Researcher: The target is a PCRF domain-containing protein from Nitrospirota.

Target sequence: MEKGVKESLGGVMQAMMRLNDQFEDKVKALRLQGRDEQELSELIKGAMAMKDAAGIYLAWANHYIERLEKTEGLDLDELSEGGGRNV

Starting binder: SPTKNFVRAQLKSAIAQLRVLLGLAREARANPGDIEARRFAVKMWRLFRKAVRRLRSVYEGASDPRPDEEIEELLRQARSLLRRIRRTLGI

Predicted starting complex, target first:
């Protein structure tokens, strides 16, 4: 298992989650500050596009962590070292 | 325009990732027993479709109304990739 890779991907996921939280907070703050929705529309749409992109990156990160875990399980697995079953 | 620069950069990134997703969609189609691969590809397709629609909305709402040829082309490419992935997945 590449422990450094798994920890690095976990760190990326944490950073993306914090980014998503910050964008959510910013959107809420803009709406609470008595907005002119028309003047804020471009920024709000941009913030939502950033949130959508972060969701995409999180989905990829989760997918690759799952693939790494499966690969390590198979590579380190009882199936290969289960050569004891042949003996 | 900062807005258009943002949209351009995000579309270029999305297109690169959509090309990877097309490959995954083809693998999922070739290996129908891997149900999770197909489920992931469908989920990613939905996420990218939403993101591309949002980026188009940001672009169309930009304070500078002048058309940007590069962004227009990137939007066409992204939408074409989304259609190809949809067809490959059968959705």
């Amino acid at each position: 298992m590449e422990k450094g890779v798994k920890e690095s991907l976990g760190g990326v996921m944490q950073a993306m989650m914090r980014l998503n939280d910050q964008f959510e907070d910013k959107v809420k703050a803009l709406r609470l500050q008595g907005r002119d929705e028309q003047e804020l529309s471009e920024l709000i749409k941009g913030a939502m596009a950033m949130k959508d992109a972060a969701g995409i990156y999180l989905a990829w990160a989760n997918h690759y962590i799952e693939r790494l875990e499966k690969t390590e399980g198979l590579d380190l697995d009882e199936l290969s070292e289960g050569g004891g079953r042949n003996v | 325009s900062p807005t258009k620069n943002f949209v351009r950069a995000q579309l270029k990134s999305a297109i690169a990732q959509l090309r990877v997703l097309l490959g995954l969609a083809r693998e999922a189609r070739a290996n129908p027993g891997d149900i999770e691969a197909r489920r992931f590809a469908v989920k990613m397709w939905r996420l990218f479709r939403k993101a591309v629609r949002r980026l188009r909305s940001v672009y169309e709402g930009a304070s500078d109304p002048r058309p940007d040829e590069e962004i227009e082309e990137l939007l066409r490419q992204a939408r074409s990739l989304l259609r190809r992935i949809r067809r490959t997945l059968g959705i």

Modeller: Every structure and outcome here reflects a computed view of the interface, not a laboratory measurement.

Researcher: Would one anticipate the R84→Q design to bind less well than the starting binder?

Modeller: No, better binding is predicted, so R84→Q is carried forward. Position 84 lies in the binder's third helix, where neither arginine nor glutamine makes lasting contact with the target. Elsewhere, binder F40 loses its contact with target A59. The contacts don't explain the gain.

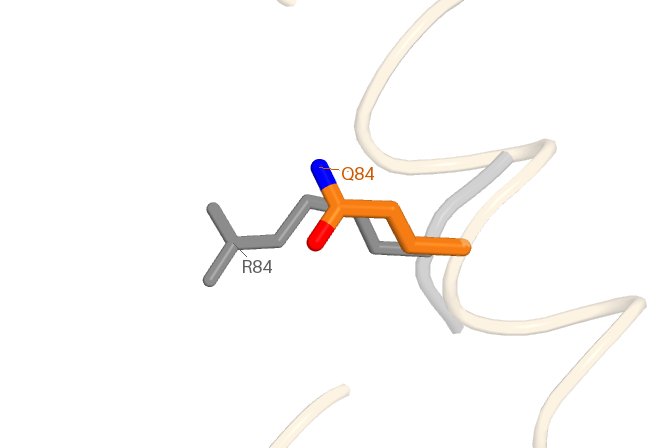
R84→Q, with the old side chain gray and the new one orange; target residues, blue in close-ups, are too distant to appear here. Only one of the repeated predictions is pictured each time, with dashes for its possible hydrogen bonds; the text goes by what most predictions agree on, which may be fewer bonds.

Researcher: How does R54→E + S57→T affect recognition of the target?

Modeller: Predicted recognition suffers against the best design so far, and the pair is dropped. In the binder's second helix, R54 lies against target M48 and A49 and forms a salt bridge with target D52. Glutamate gives up those contacts and puts a negative charge near D52, while threonine at 57 rests more firmly on target K45 than serine does. The lost arginine contacts may matter in this design, but the two effects can't be separated.

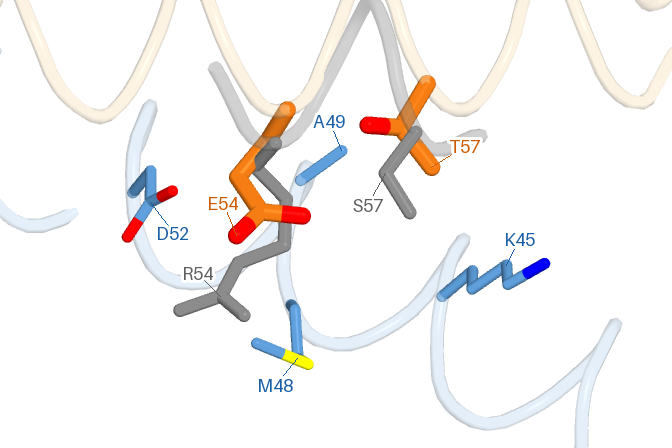
R54→E + S57→T, with target K45, M48, A49 and D52.

Researcher: Does the F48→V + R54→I design still hold onto the target as well?

Modeller: No, it is predicted to hold on far less well, and is discarded. These second-helix replacements remove an aromatic ring resting on target I56 and W60, along with a positive partner for target D52. The binder can't be placed reliably, so the new contacts are unknown, and either loss could contribute.

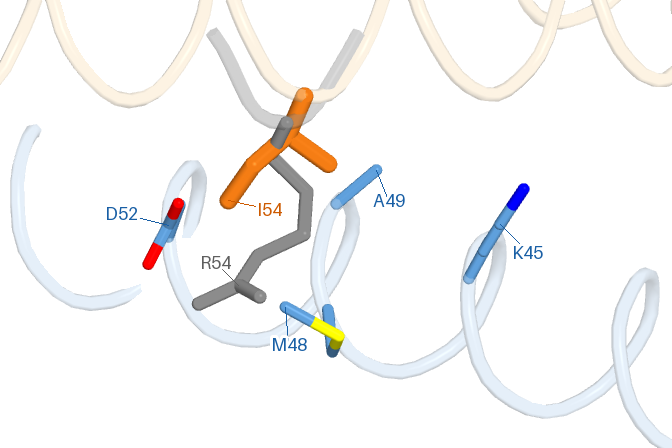
R54→I, with target K45, M48, A49 and D52.

Researcher: Does V7→A sacrifice binding strength?

Modeller: Yes, a great deal of predicted strength is lost, so the best design so far is unchanged. Neither valine nor the smaller alanine at this first-helix position stays in touch with the target, leaving the loss unexplained by the contacts.

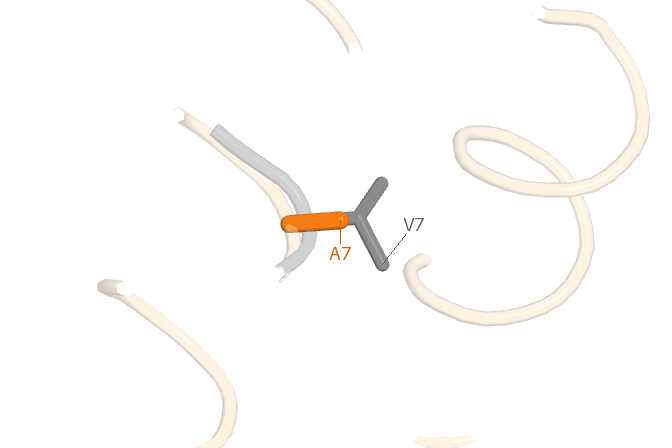
V7→A, with no target residue near enough to show.

Researcher: Would one expect weaker binding from F40→Q + S63→A?

Modeller: Yes, much weaker binding is expected, and neither is kept. F40, in the binder's second helix, sits against target W60 and H63, while the binder's loop residue S63 only grazes target E42. No dependable bound arrangement emerges for the new design. A flexible, polar glutamine plausibly suits those two rings less well than phenylalanine, though this pair doesn't isolate it.

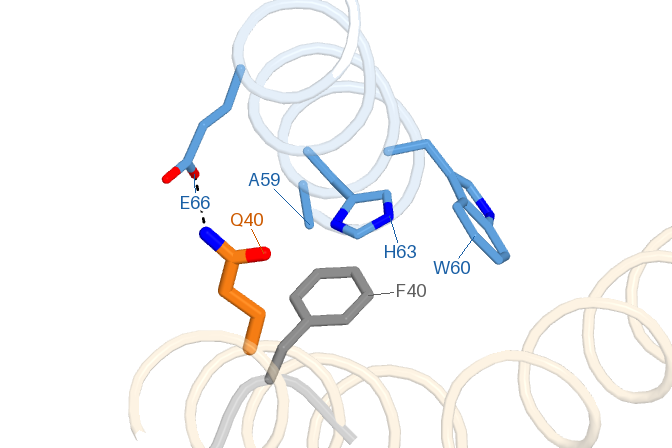
F40→Q, with target A59, W60, H63 and E66.

Researcher: What does Q10→R + S63→A do to recognition?

Modeller: It looks essentially the same in the prediction, and the pair isn't adopted. Binder position 10, in the first helix, skims target A53 with either side chain, and position 63 likewise keeps its faint contact with target E42. Binder T3 loses a hydrogen bond to E42 with no evident net cost. Such marginal contacts may leave room for quite different side chains.

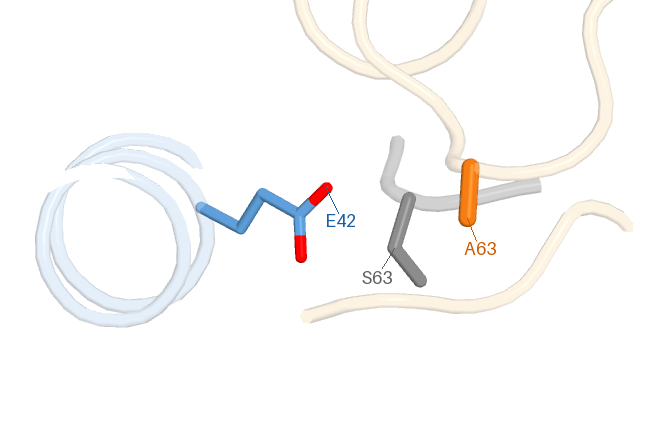
S63→A, with target E42.

Researcher: With L24→E + S63→N, does the binder hold on as well as before?

Modeller: Yes, and it is predicted to hold on better, making this the best design so far. In the binder's first helix, L24 rests on target W60, whereas glutamate lightly brushes target W60, H63, Y64 and R67. In the loop, asparagine lies against target Q38 and hydrogen-bonds to it, and also makes a backbone hydrogen bond with target E42. A better anchored loop could help, as could an acid near positively charged R67, but the gain belongs to the pair.

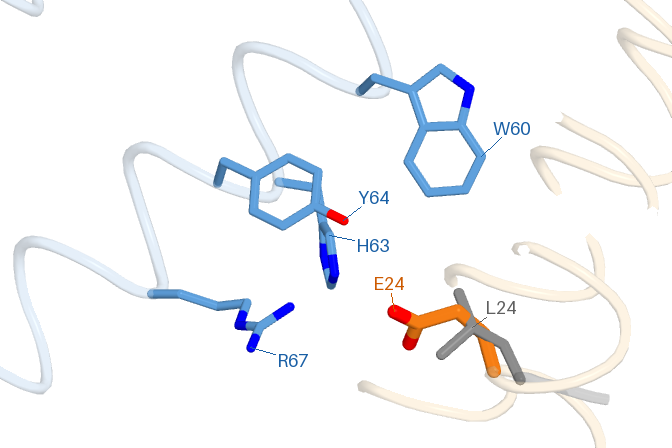
L24→E, with target W60, H63, Y64 and R67.

Researcher: Does Q17→S cost binding strength?

Modeller: Yes, predicted strength falls sharply, so Q17 stays. From the binder's first helix, this glutamine hydrogen-bonds to target W60, which serine hardly reaches. Binder T3 also loses its bond to target E42. A new hydrogen bond from binder E24 to target Y64 and contact between binder M44 and target I56 don't compensate. Serine is polar too, but is probably too short for this job.

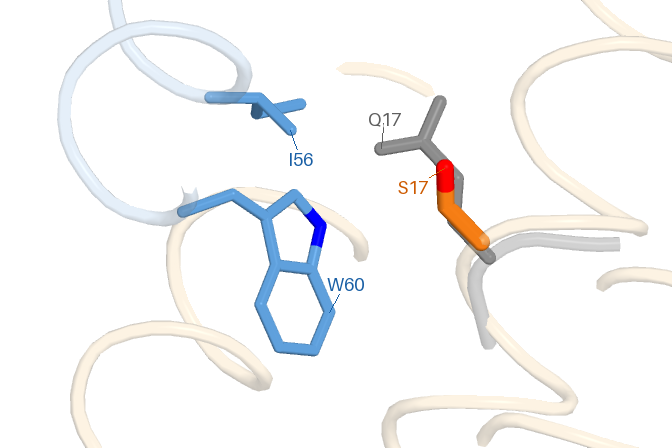
Q17→S, with target I56 and W60.

Researcher: Would one anticipate K43→H + F48→D to bind less well than the best design so far?

Modeller: Yes, weaker binding is anticipated, and both second-helix replacements are left behind. Histidine loses the lysine's slight contact with target A59. Binder F48 lies against target I56 and W60, whereas aspartate scarcely meets I56. Binder Q17, M44 and R54 add contact with target W60, I56 and D52, respectively. A small, charged group facing a hydrophobic patch is a likely liability, although histidine may share the blame.

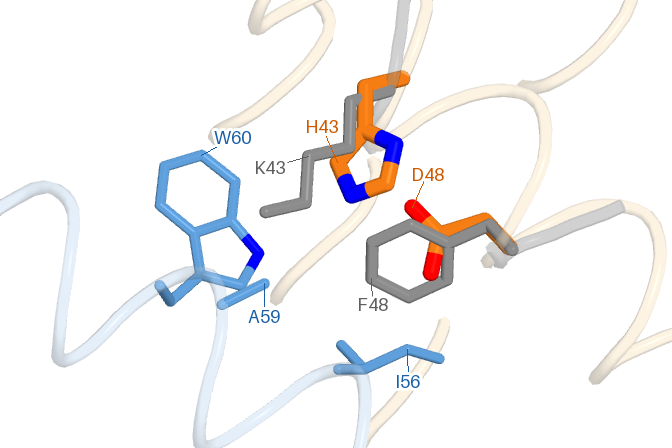
K43→H + F48→D, with target I56, A59 and W60.

Researcher: How should I understand the effect of V7→A + N63→S on recognition?

Modeller: Predicted recognition improves, and both join Q84 and E24 in the best design so far. Back at binder position 63, serine lacks asparagine's hydrogen bond to target Q38, but still touches Q38 and keeps the backbone bond with target E42. Binder G61 gains a backbone hydrogen bond to Q38, while binder L21 and F48 come away from target W60. Position 7 still has no stable target contact. Since V7→A alone does so poorly in the earlier design, its effect seems to depend on the surrounding sequence, and neither replacement can take sole credit.

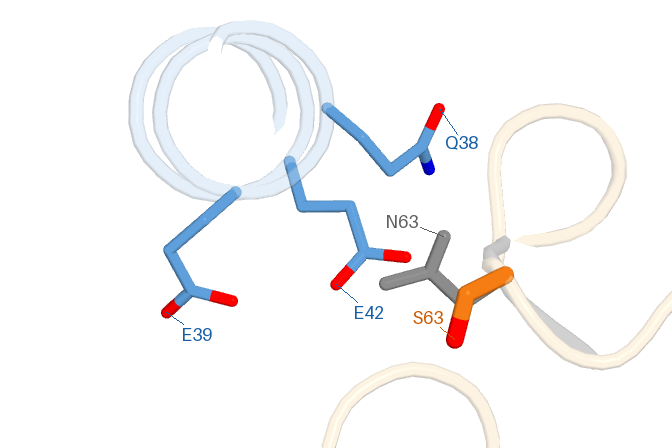
N63→S, with target Q38, E39 and E42.

Researcher: Does the F40→M design keep as good a hold on the target?

Modeller: No, its modelled hold is weaker, so F40 remains. Methionine meets the same target residues, W60 and H63. Binder L21 and F48 regain contact with W60, while binder S63 slips off target Q38. The partners at position 40 don't explain the decline, but a flat, rigid ring may fit against them better than a flexible chain does.

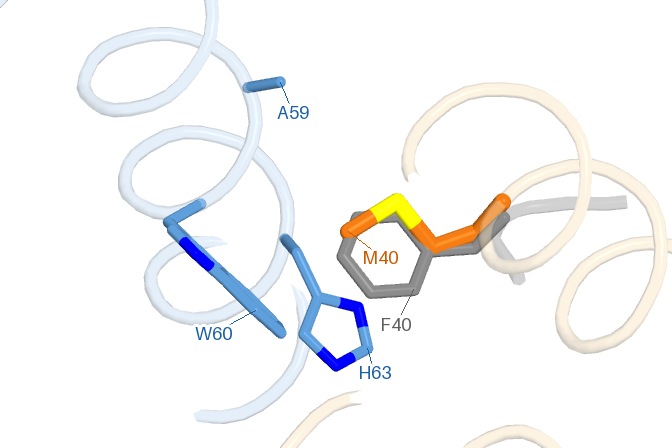
F40→M, with target A59, W60 and H63.

Researcher: Is binding strength sacrificed by F6→L + S63→L?

Modeller: Yes, computed strength drops, and the pair is set aside. In the binder's first helix, F6 covers target A49 and M50, while leucine shifts to target G46 and M50. The loop leucine lies against target Q38 and E42 and retains the backbone bond to E42. Binder T3 adds contact with E42, but binder G61 loses its bond to Q38. Either the missing ring or the altered loop could be responsible.

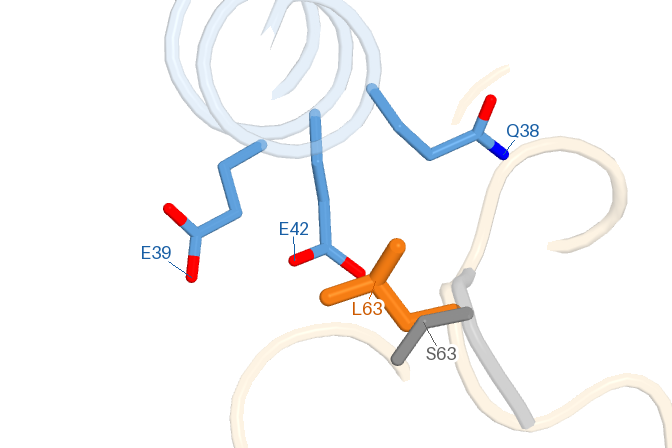
S63→L, with target Q38, E39 and E42.

Researcher: Should one expect E24→A + R54→D to bind less well?

Modeller: No, comparable binding is expected, and the best design so far stands. Alanine gives up the glutamate's faint contact with target Y64. Aspartate loses the arginine's salt bridge and its contacts with target M48 and A49, and sits against target D52 despite their like charges. Binder A51 also settles against D52. The contacts don't explain why this is tolerated, but it cautions against treating the R54 salt bridge as essential.

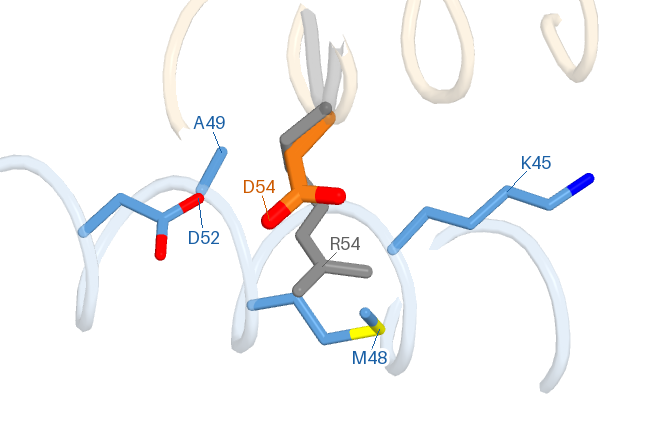
R54→D, with target K45, M48, A49 and D52.

Researcher: How well does the binder recognise the target with Q17→S + F40→Y?

Modeller: Recognition suffers greatly in the prediction, so neither is retained. The replacements remove the glutamine that bonds to target W60 and add a hydroxyl to the ring facing target W60 and H63. The resulting complex is too uncertain to read contacts from. Q17→S is very damaging alone in an earlier design and might suffice here, so this says little about tyrosine.

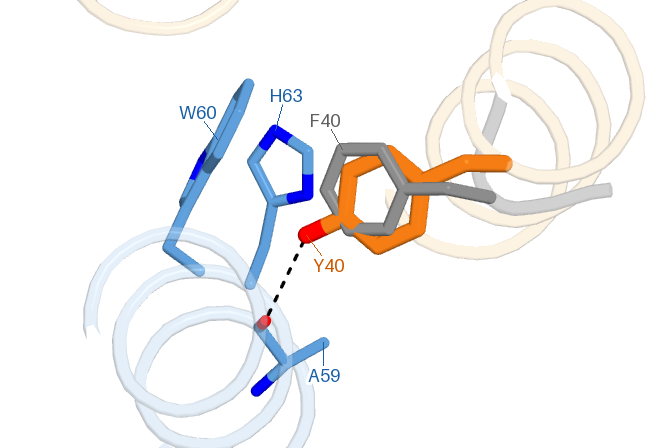
F40→Y, with target A59, W60 and H63.

Researcher: Does the A62→R design hold on as well as the best design so far?

Modeller: No, it is predicted to hold on less well, and A62 stays. At this binder loop position, both side chains only brush target Q38 and E42, so arginine gains no salt bridge from the nearby acid. Binder T3 loses its hydrogen bond to E42, and binder S63 its contact with Q38. The larger residue may unsettle its neighbours.

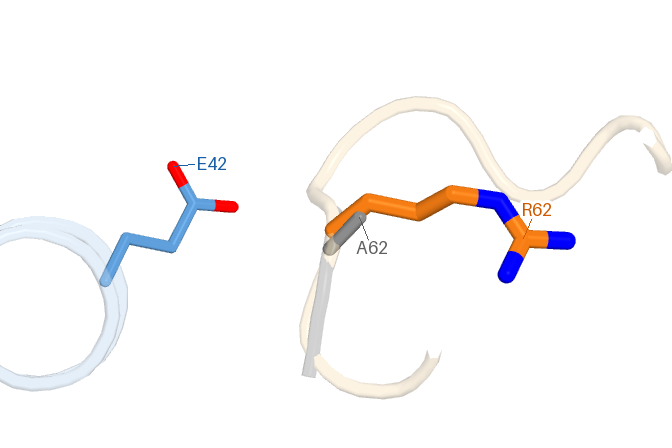
A62→R, with target E42.

Researcher: Does F48→W + K50→R give up any binding strength?

Modeller: Yes, the predicted loss is large, and the pair is dropped. Tryptophan still meets target I56. Also in the binder's second helix, arginine preserves the lysine's salt bridge with target D52 but not its snug fit against that residue. Binder V20 and L21 gain contact with target W60, while binder G61 and S63 lose their links to target Q38. Both replacements are chemically conservative, yet their added bulk may shift how the binder sits.

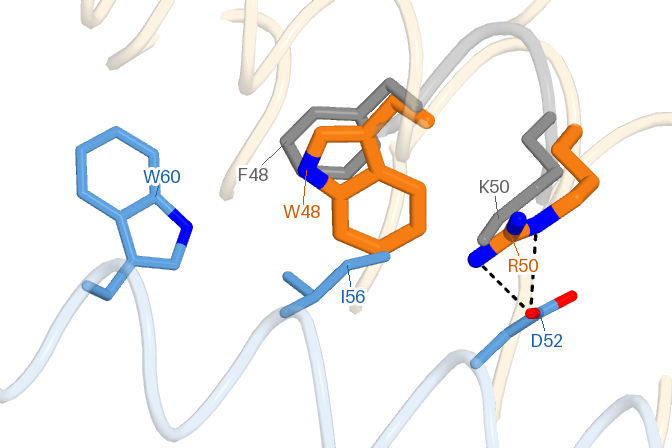
F48→W + K50→R, with target D52, I56 and W60.

Researcher: Would one anticipate poorer binding with A51→G + S63→A?

Modeller: No, similar binding is anticipated, and the best design so far is unchanged. In the binder's second helix, A51 lightly touches target D52 and I56, and glycine keeps only the touch on D52. Alanine at 63 preserves the contact with target Q38 and the backbone bond with target E42, suggesting that neither needs serine's hydroxyl. Binder F48 also regains contact with target W60.

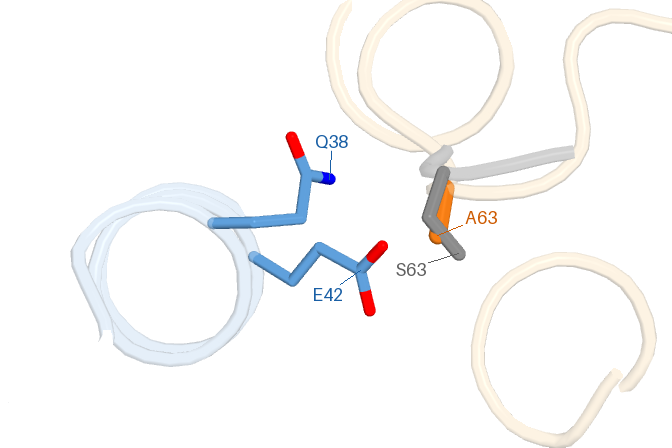
S63→A, with target Q38 and E42.

Researcher: What is the effect of F48→S + A62→I on recognition?

Modeller: Modelled recognition is far poorer, and neither is carried forward. Serine hardly reaches target I56, where phenylalanine sits firmly, and the loop isoleucine grazes target E42 but no longer Q38. The hydrogen bonds from binder T3 to target E42 and binder Q17 to target W60 disappear, as does binder K50's salt bridge to target D52. In return, binder V20 and L21 meet W60, and binder E24 forms a salt bridge with target R67. Losing hydrophobic support at 48 could drive this rearrangement, though the loop replacement may contribute.

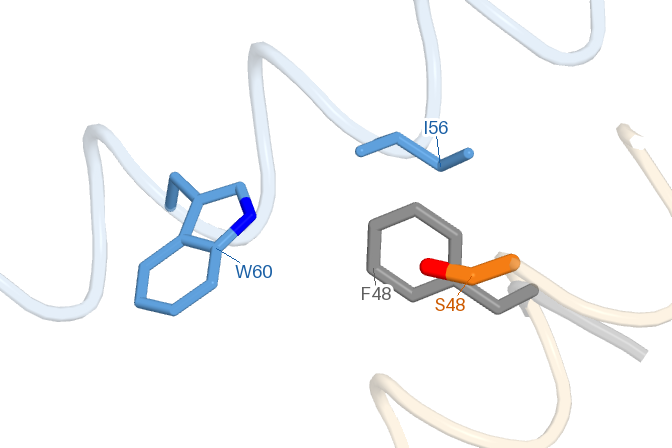
F48→S, with target I56 and W60.

Researcher: With A51→E, does the binder still hold onto the target as well?

Modeller: No, its predicted hold is far weaker, so alanine stays. Where alanine just skims target D52 and I56, glutamate presses on I56. Binder F6 loses target A49 and M50, and binder T3 loses its bond to target E42, although binder V20 and L21 gain target W60 and binder E24 hydrogen-bonds to target H63. A longer, negative side chain probably fits badly between an acid and a hydrophobic residue.

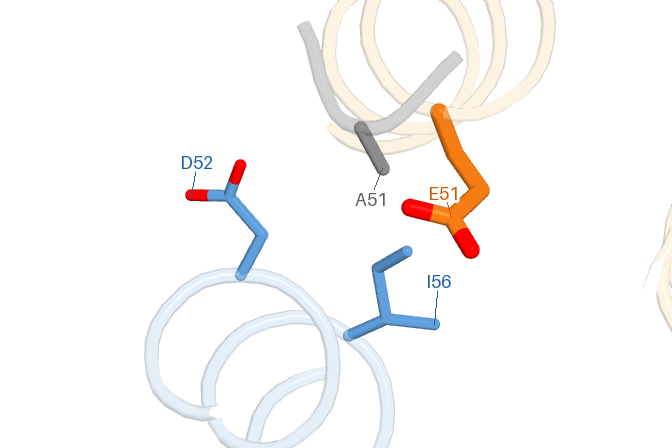
A51→E, with target D52 and I56.

Researcher: Which design is best overall?

Modeller: The one carrying V7→A + L24→E + R84→Q, with serine restored at 63. It is predicted to bind far better than the starting binder, and its interface is modelled with confidence.

Final binder: SPTKNFARAQLKSAIAQLRVLLGEAREARANPGDIEARRFAVKMWRLFRKAVRRLRSVYEGASDPRPDEEIEELLRQARSLLRQIRRTLGI

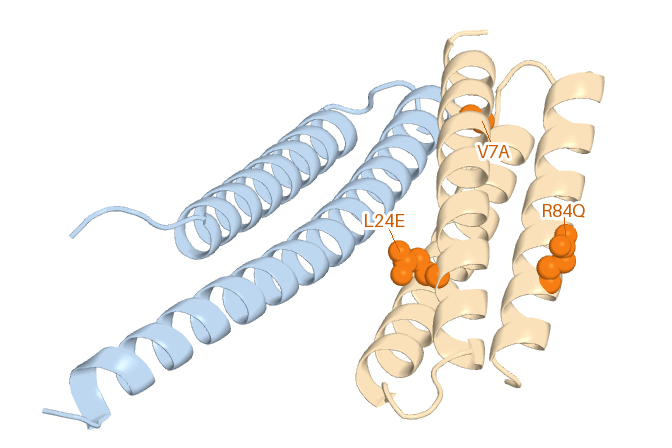
The whole final complex, with the target pale blue, the binder pale orange and the side chains from V7→A + L24→E + R84→Q as orange spheres.

Researcher: What does this target want from a binder?

Modeller: Around target W60, the predictions favor a polar side chain long enough to hydrogen-bond, binder Q17, and an aromatic ring, binder F40, which also meets target H63. Single replacements support both choices. Binder M44 covers target A59 and W60, and binder F48 covers target I56. Every design replacing F48 fares worse, though each carries a second replacement.

Near target D52, the favored design has salt bridges from binder K50 and R54, although R54 is dispensable in one combination. Binder position 51 appears to need a small side chain. Further along, hydrophobic binder F6 lies on target A49 and M50, and binder V58 on target K45. Target Q38 and E42 take backbone hydrogen bonds from binder G61 and S63, respectively, and binder T3 also bonds to E42. Side-chain identity at 63 seems fairly flexible.

The predictions disfavor serine at binder position 17, loss of the ring at 40, glutamate at 51 and arginine at 62, and, less certainly, small or polar residues at 48 and extra bulk at 48 and 50 together. They also favor judging each replacement in its current sequence, since binder positions 7 and 84 change the outcome without any lasting contact with the target.